A tryptophan, with its broad indole ring, sits on a helix at the edge of this site, next to a stretch of β-sheet and its loops. The target is an OmpA-like domain-containing protein from Chryseobacterium, possibly a single domain of it, and the binder is a nanobody.

Target sequence: MKVKDTFSLPDVNFIGGRHVWLPSGNSNLLRLLKILKENPSLEVELQGHICCDYDNFDGEDADLGTFNLSWTRANAIKEFLLKQGIESTRIKVSGLGHLNPVIYPEITESDRMKNRRVELVLLNK

Starting nanobody: QVQLVESGGGSAQPGGSLRLSCAVSGSISDIYVIGWFRQAPGKQRELVARIGVRNGRTNYADSVKGRFTISRDNGWNTVYLQSNSLKPEDSAVYYCNVALASSERGEPEQYWGQGTQVTVSS

Computed backbone of the complex, before any changes:
């Protein structure tokens, strides 16, 4: 297995416990959309993440009651892209829970916000 | 379906080194995170080191930063923990862990090895 190019989606932050992103992320999601439209063969994986010390691998999605919050965050972005015309087969979604943080340990709320994120992995080029 | 076998544990003097290995085999289609955990008697299991398979990002517990290094071979068949400058507080059973990503169905699968004992004399 190879390490693939991975990018955090800047300013795409989420309301705690939910898969609803804050409006600050909209411009960067539109940039991602433009890249996908301009590169029709590009396939990507959206990797969701949560913060904080959960007893489980992942957190509870407060709206759905399931314990896959990191996945539902990445899936919310996929659904946005699908509504904008991107083919479903070009977008893989996975959740890494709290197991691959960018800040560890988390001490401040700023640290936690940085971990509540979705990352982009290029599957081809 | 993933199988994990730890090796390399044993006894060490304070300041010594051990290299732990985790052999990874089986149906390993969607491994996303590989890590080392440890548990001393009477304590909760704690993270030691972790590496993301797709992005290479590592995380270390504060208690081991600068002393322990997680690494892997080219094919991810073996993941290593190079454990330097060992202290009596590092004595524990060390477990290899593999995590698959969570999905629409919710509960992710994790796999654990049986553990390897590390004992650092006091």
């Amino acid at each position: 297995m190879k390490v693939k190019d991975t990018f955090s989606l800047p300013d795409v932050n989420f309301i705690g416990g939910r898969h609803v992103w804050l409006p600050s992320g909209n411009s960067n999601l539109l940039r991602l959309l433009k890249i996908l439209k301009e590169n029709p063969s590009l396939e990507v994986e959206l990797q969701g993440h949560i913060c904080c010390d959960y007893d489980n691998f992942d957190g509870e999605d407060a709206d759905l009651g399931t314990f896959n919050l990191s996945w539902t965050r990445a899936n919310a972005i996929k659904e946005f892209l699908l509504k904008q015309g991107i083919e479903s087969t070009r977008i893989k979604v996975s959740g890494l829970g709290h197991l691959n943080p960018v800040i560890y340990p988390e001490i401040t709320e700023s640290d936690r916000m940085k971990n509540r994120r979705v990352e982009l992995v290029l599957l081809n080029k | 379906q993933v199988q994990l076998v730890e090796s390399g544990g044993g006894s060490a003097q304070p300041g010594g080194s051990l290299r732990l290995s985790c052999a990874v085999s089986g149906s390993i289609s969607d491994i996303y995170v590989i890590g080392w955990f440890r548990q001393a008697p009477g304590k909760q299991r704690e993270l030691v080191a972790r590496i993301g398979v797709r992005n290479g990002r590592t995380n270390y517990a504060d208690s081991v930063k600068g002393r322990f290094t997680i690494s892997r071979d080219n094919g991810w068949n073996t993941v290593y923990l190079q454990s330097n400058s060992l202290k009596p507080e590092d004595s524990a059973v060390y477990y290899c862990n593999v995590a698959l990503a969570s999905s629409e169905r919710g509960e992710p699968e994790q796999y654990w090895g049986q553990g390897t004992q590390v004992t650092v004399s006091s």

Residues are numbered sequentially along each chain, not by an antibody scheme, and the tryptophan is the target's W71. All structures here are models, and every verdict on binding is a prediction drawn from them. Mutations are always in the nanobody, and each design is built on the incumbent, the best design so far.

## Design 1: Y32F+N59K

With Y32F+N59K, the nanobody is predicted to underperform the starting sequence. The mutations remove a hydroxyl from CDR1 and add a positive charge to CDR2. Neither sequence docks in a reliable position, so contacts cannot explain the difference.

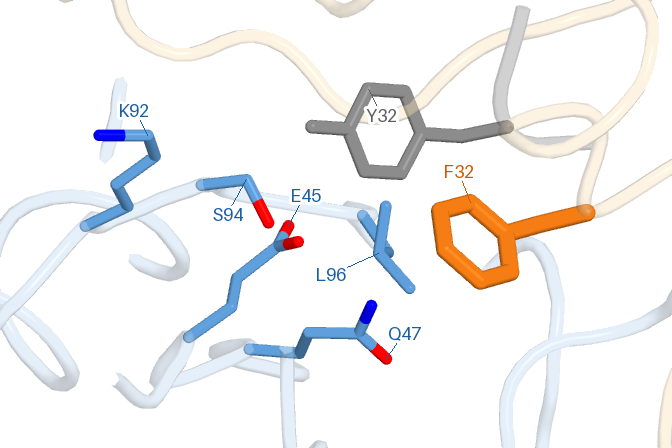
Y32F near target E45, Q47, K92, S94 and L96, with the old side chain gray, the new one orange and target residues blue. These views use one predicted model apiece and draw its polar contacts as dashes; a bond that most other predictions lack is treated as absent in the text.

## Design 2: A99T+E104Y

Under A99T+E104Y, predicted binding is worse. CDR3 gains a β-branched residue and trades an acid for an aromatic ring, but the model still finds no dependable placement to interpret.

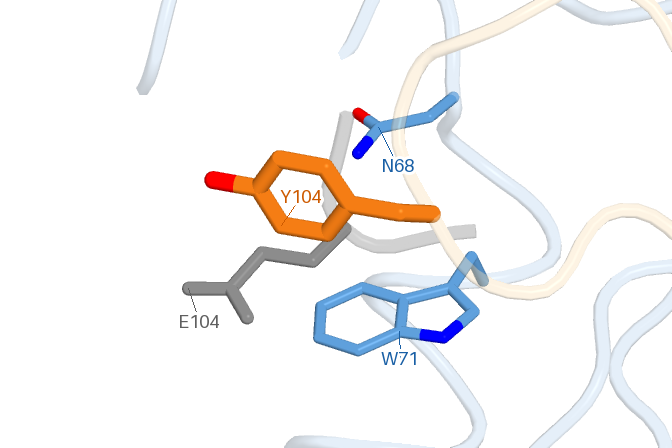
E104Y near target N68 and W71.

## Design 3: R54P+R105G

The calculation for R54P+R105G gives tighter binding, and this design becomes the incumbent. A defined complex now appears: P54 in CDR2 grazes target V3, K4 and T6, while G105 in CDR3 brushes target N68 and W71. Such light contacts suggest that the gain comes from shedding long, charged side chains or reshaping the loops, though the two mutations cannot be separated.

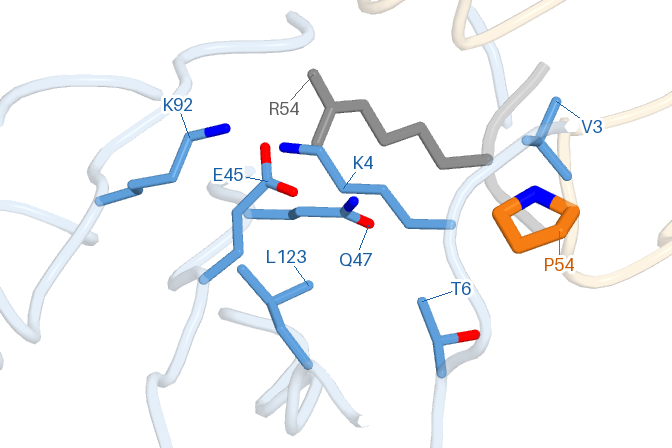
R54P among target V3, K4, T6, E45 and L123.

## Design 4: G105T

G105T is predicted to outperform the incumbent and is carried forward. The threonine makes no lasting contact where glycine lightly touched the target. Instead, binder S102 settles against target F57, the backbone of binder E104 hydrogen-bonds to target N68, and binder Y32 meets target Q47. Replacing flexible glycine may steady CDR3 in a shape that presents its neighbors well.

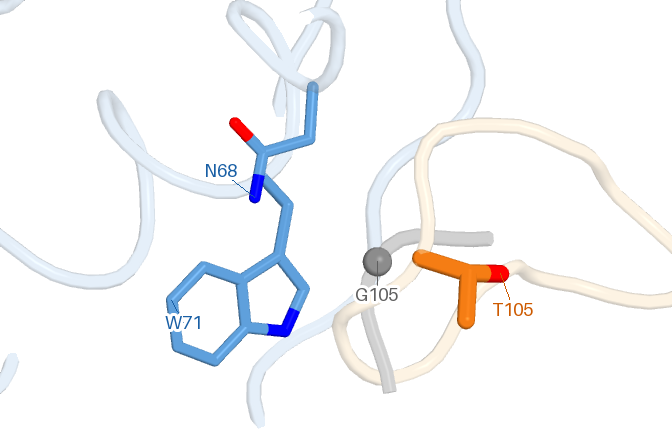
G105T beside target N68 and W71.

## Design 5: V53T

Under V53T, modeled binding is worse. The CDR2 valine rests against target V3, whereas threonine, similar in shape but polar, only skims target Q47. Binder V33, P54 and N55 also lose contacts, suggesting that a nonpolar side chain here helps seat the surrounding residues.

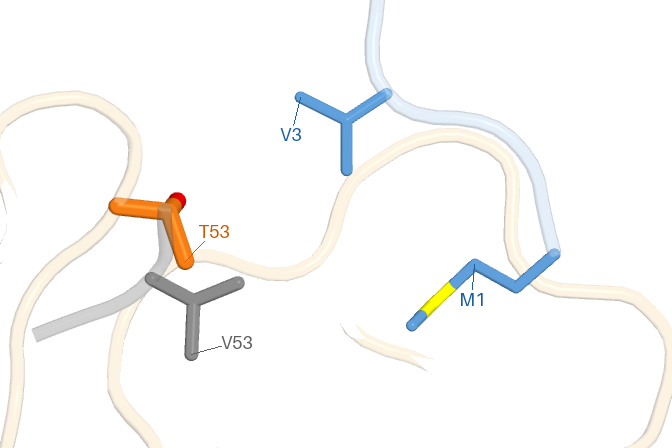
V53T near target M1 and V3.

## Design 6: P108L

For P108L, computed binding is much weaker. The CDR3 proline lies against the ring of target F57; with leucine, the nanobody has no reliable placement. Leucine is also nonpolar, so proline's compact shape or backbone restraint is probably what matters.

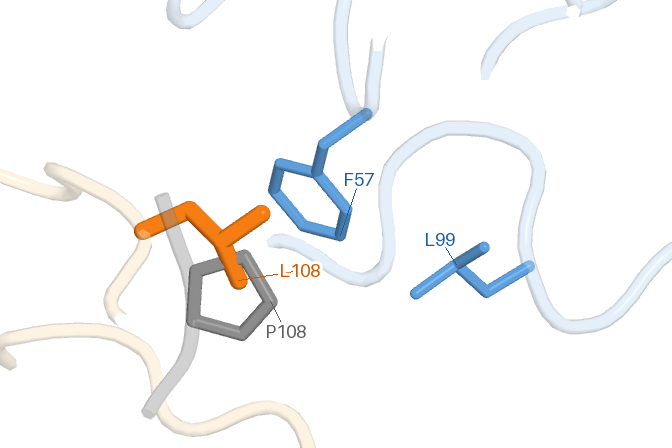
P108L near target F57 and L99.

## Design 7: V33E

V33E is predicted to fall far short of the incumbent. The CDR1 valine makes a hydrophobic contact with target L99, and the glutamate variant fails to dock convincingly. Burying a longer, charged side chain against leucine is likely to be costly.

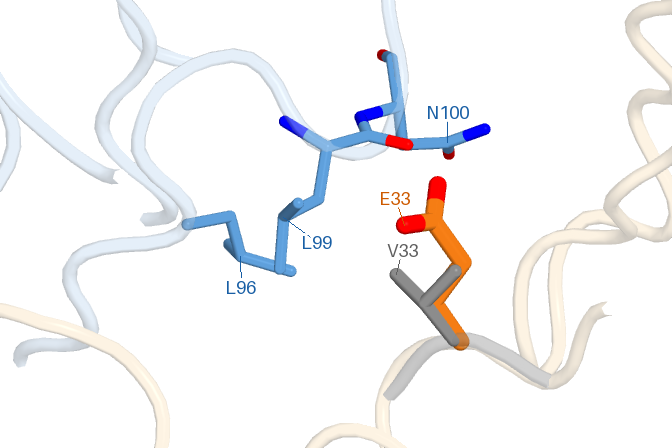
V33E laid onto the earlier design's pose, with target L96, L99 and N100.

## Design 8: R57K+S103Y

Under R57K+S103Y, predicted binding is much worse. In CDR2, R57 forms a salt bridge with target E119, hydrogen-bonds to target N100 and leans on target V102, despite the like charge of target R117 nearby. In CDR3, S103 just reaches target W71. The variant has no settled pose. Lysine may lack arginine's reach and multiple hydrogen-bond donors, or tyrosine may crowd the tryptophan.

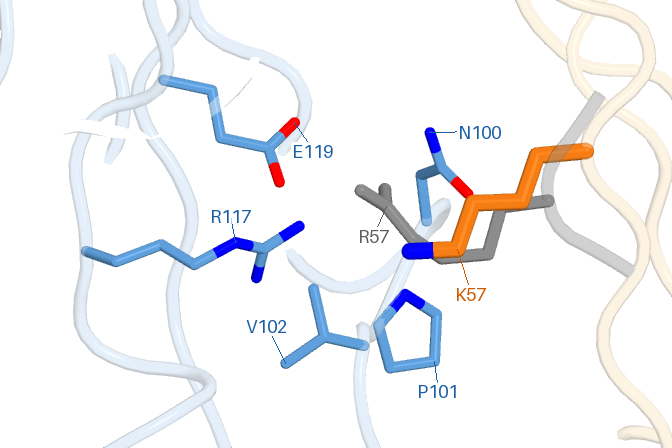
R57K near target N100, V102, R117 and E119.

## Design 9: R50I

The model gives R50I far weaker binding. This CDR2 arginine lies against target L99, and with isoleucine the docking becomes uncertain. A hydrophobic partner might seem ideal for leucine, but the shorter, branched side chain probably cannot match arginine's reach or polar tip.

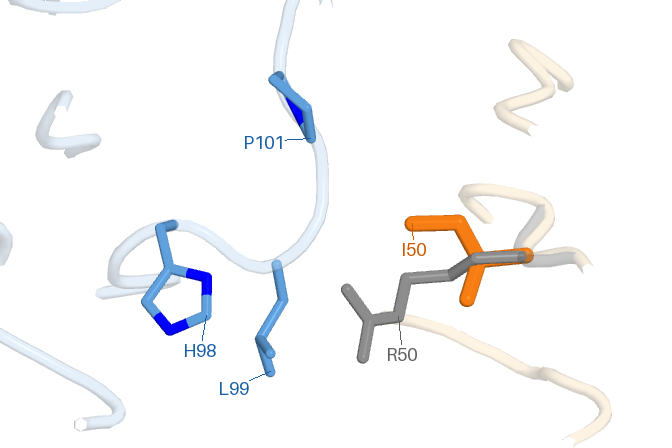
R50I laid onto the earlier design's pose, with target H98, L99 and P101.

## Design 10: P54W+N59A

With P54W+N59A, the nanobody is expected to underperform the incumbent by a wide margin. Binder P54 contacts target V3 and binder N59 contacts target P101, but the variant yields no trustworthy complex. The large indole may not fit, or alanine may give up a useful contact; both could contribute.

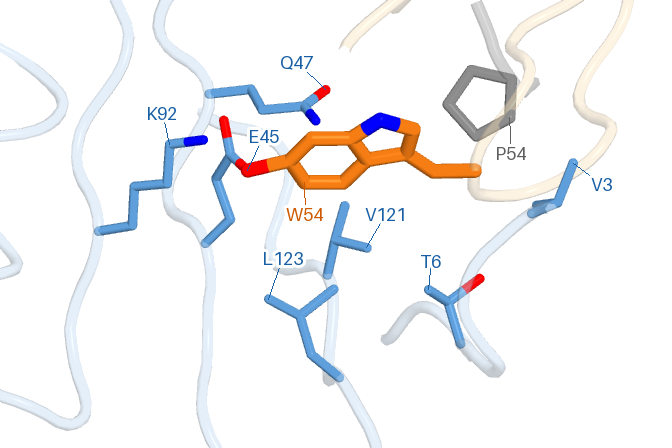
P54W among target V3, T6, E45, V121 and L123.

## Design 11: N59T

Under N59T, computed binding is worse. The side chain moves from target P101 to target Y104. Binder R57 loses its hydrogen bond to target N100, and binder Y32 trades a hydrogen bond to target S94 for simple packing. Asparagine appears to keep neighboring polar contacts better aligned.

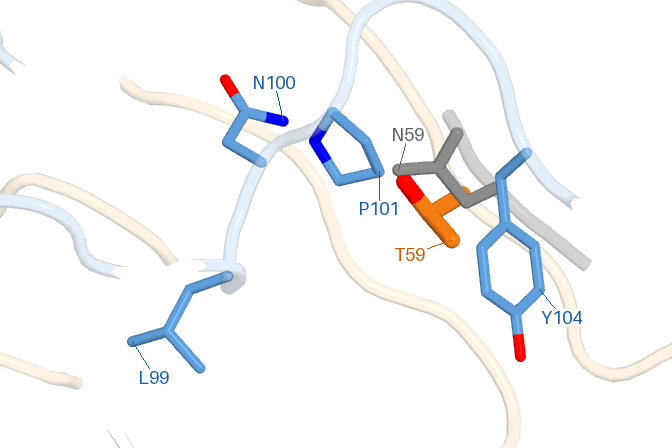
N59T near target N100, P101 and Y104.

## Design 12: P108Y

The prediction for P108Y is much weaker binding. Tyrosine could in principle stack with target F57, yet the proline's contact gives way to an undefined pose. Together with leucine, this suggests that the position needs a small, rigid residue.

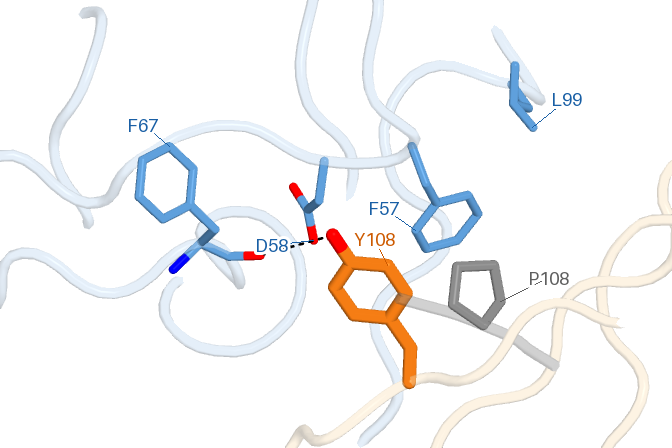
P108Y near target F57, D58, F67 and L99.

## Design 13: S102R+E104R

S102R+E104R is predicted to trail the incumbent badly. Binder S102 touches target F57 and shares a backbone hydrogen bond with target G95. Binder E104 lies against target W71 and bonds through its backbone to target N68. With two arginines, the model cannot place the nanobody confidently. Their bulk or added positive charge may disrupt this close backbone approach.

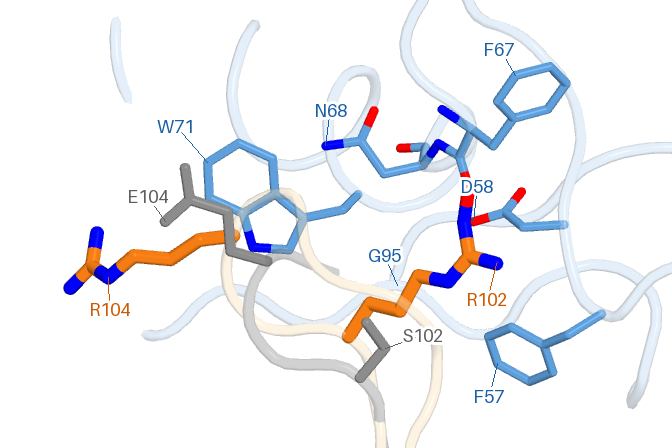
S102R+E104R near target F57, N68, W71 and G95.

## Design 14: S29I+Y32L

Under S29I+Y32L, predicted binding is far better, and this design becomes the incumbent. In CDR1, S29 has no stable contact, while Y32 hydrogen-bonds to target E45, K92 and S94 and rests against E45, Q47 and L96. After mutation, L32 keeps only the L96 contact, and the backbone of I29 bonds to target K92.

The whole nanobody shifts. Binder V53 gains packing with target M1 and a backbone hydrogen bond to target Q47, and binder P54 moves from target V3 to E45. Binder W76 also leaves V3, and binder R57 loses a hydrogen bond to target N100. Removing the bulky tyrosine may let CDR2 seat better, outweighing the lost bonds, although neither mutation is tested alone.

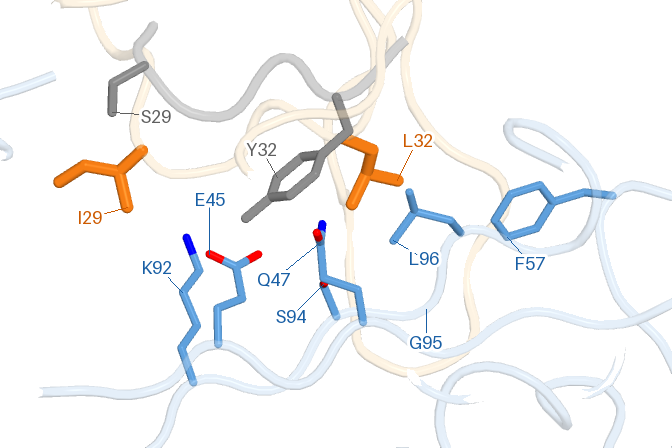
S29I+Y32L near target E45, Q47, K92, S94 and L96.

## Design 15: V33L

For V33L, modeled binding is much weaker. Valine still contacts target L99 in the shifted complex, but the leucine variant finds no secure position. Since hydrophobicity is preserved, the extra length or different branching is the likely problem.

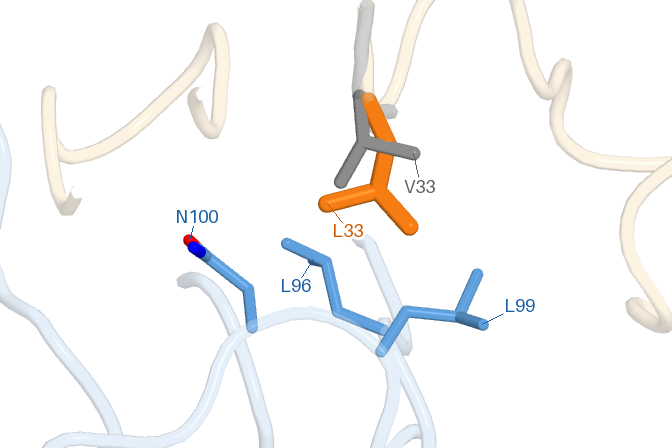
V33L laid onto the earlier design's pose, with target L96, L99 and N100.

## Design 16: V33L+T105G

V33L+T105G is predicted to fall well below the incumbent. Here a complex does form, with L33 touching target L96, L99 and N100. Binder T105, which by now rests on target N68, gives way to a glycine that only grazes that region. Binder R50 loses its packing with target L99, P54 its packing with E45, and N55 its backbone bond to Q47. Leucine's wider contact seems to come at CDR2's expense, though glycine may share the blame.

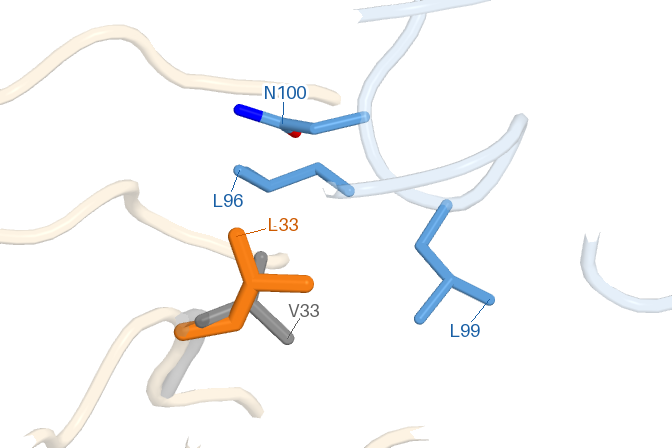
V33L against target L96, L99 and N100.

## Design 17: N55S

Under N55S, predicted binding is worse. This CDR2 asparagine hydrogen-bonds to target Q47, N100 and E119, and also bonds to Q47 through its backbone. Serine makes only glancing contacts, and binder V53 and W76 both leave target M1. A short hydroxyl side chain apparently cannot replace an amide that bridges several partners.

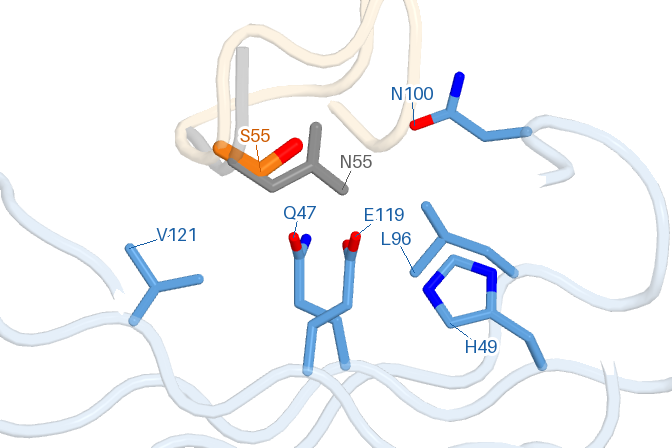
N55S among target Q47, N100, E119 and V121.

## Design 18: L32F+V33W

The calculation for L32F+V33W gives far weaker binding. The original pair contacts target L96 and L99. The aromatic pair docks differently, with F32 against target Y54, Y104, P105 and E106, and W33 against target I107. The rings are probably too large for the original arrangement.

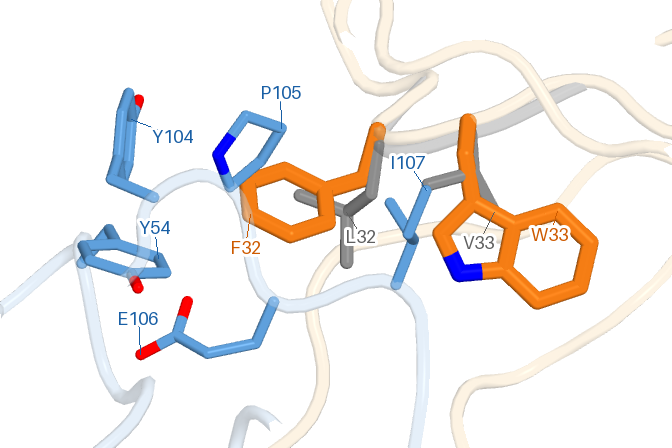
L32F+V33W with the old binder laid onto the new pose, near target Y54, Y104, P105, E106 and I107.

## What the target favors

The best design is design 14, which differs from the start by S29I+Y32L+R54P+R105T. It has a confidently modeled interface and is predicted to bind far better than the starting nanobody.

Its sequence: QVQLVESGGGSAQPGGSLRLSCAVSGSIIDILVIGWFRQAPGKQRELVARIGVPNGRTNYADSVKGRFTISRDNGWNTVYLQSNSLKPEDSAVYYCNVALASSETGEPEQYWGQGTQVTVSS

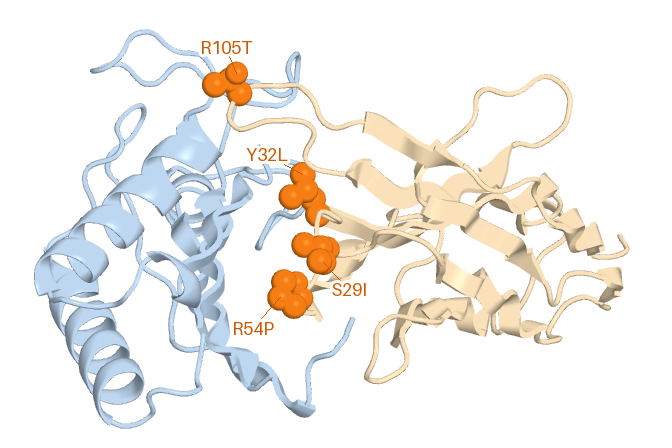
The whole final complex, with the target pale blue, the binder pale orange and side chains that differ from the start as orange spheres.

The predictions favor closely fitted aliphatic residues in CDR1: leucine at binder position 32 against target L96, and valine at 33 against target L99. CDR2 supplies most of the polar contacts. Binder N55 bridges target Q47, N100 and E119, R57 pairs with target E119, N59 bonds to target N100 and P101, and R50 reaches the backbone of target L99.

Around this core, the models favor nonpolar V53 against target M1 and compact P54 against target E45, V121 and L123, with the backbone of binder I29 bonded to target K92. In CDR3, they favor proline at 108 against target F57 and threonine at 105 beside target N68, while binder E104 lies against target W71.

The changes to avoid, on these predictions, are extra bulk or charge at 33, a hydroxyl at 53, shorter side chains at 50, 55 or 59, larger ones at 108, and the pairing of arginines at 102 and 104.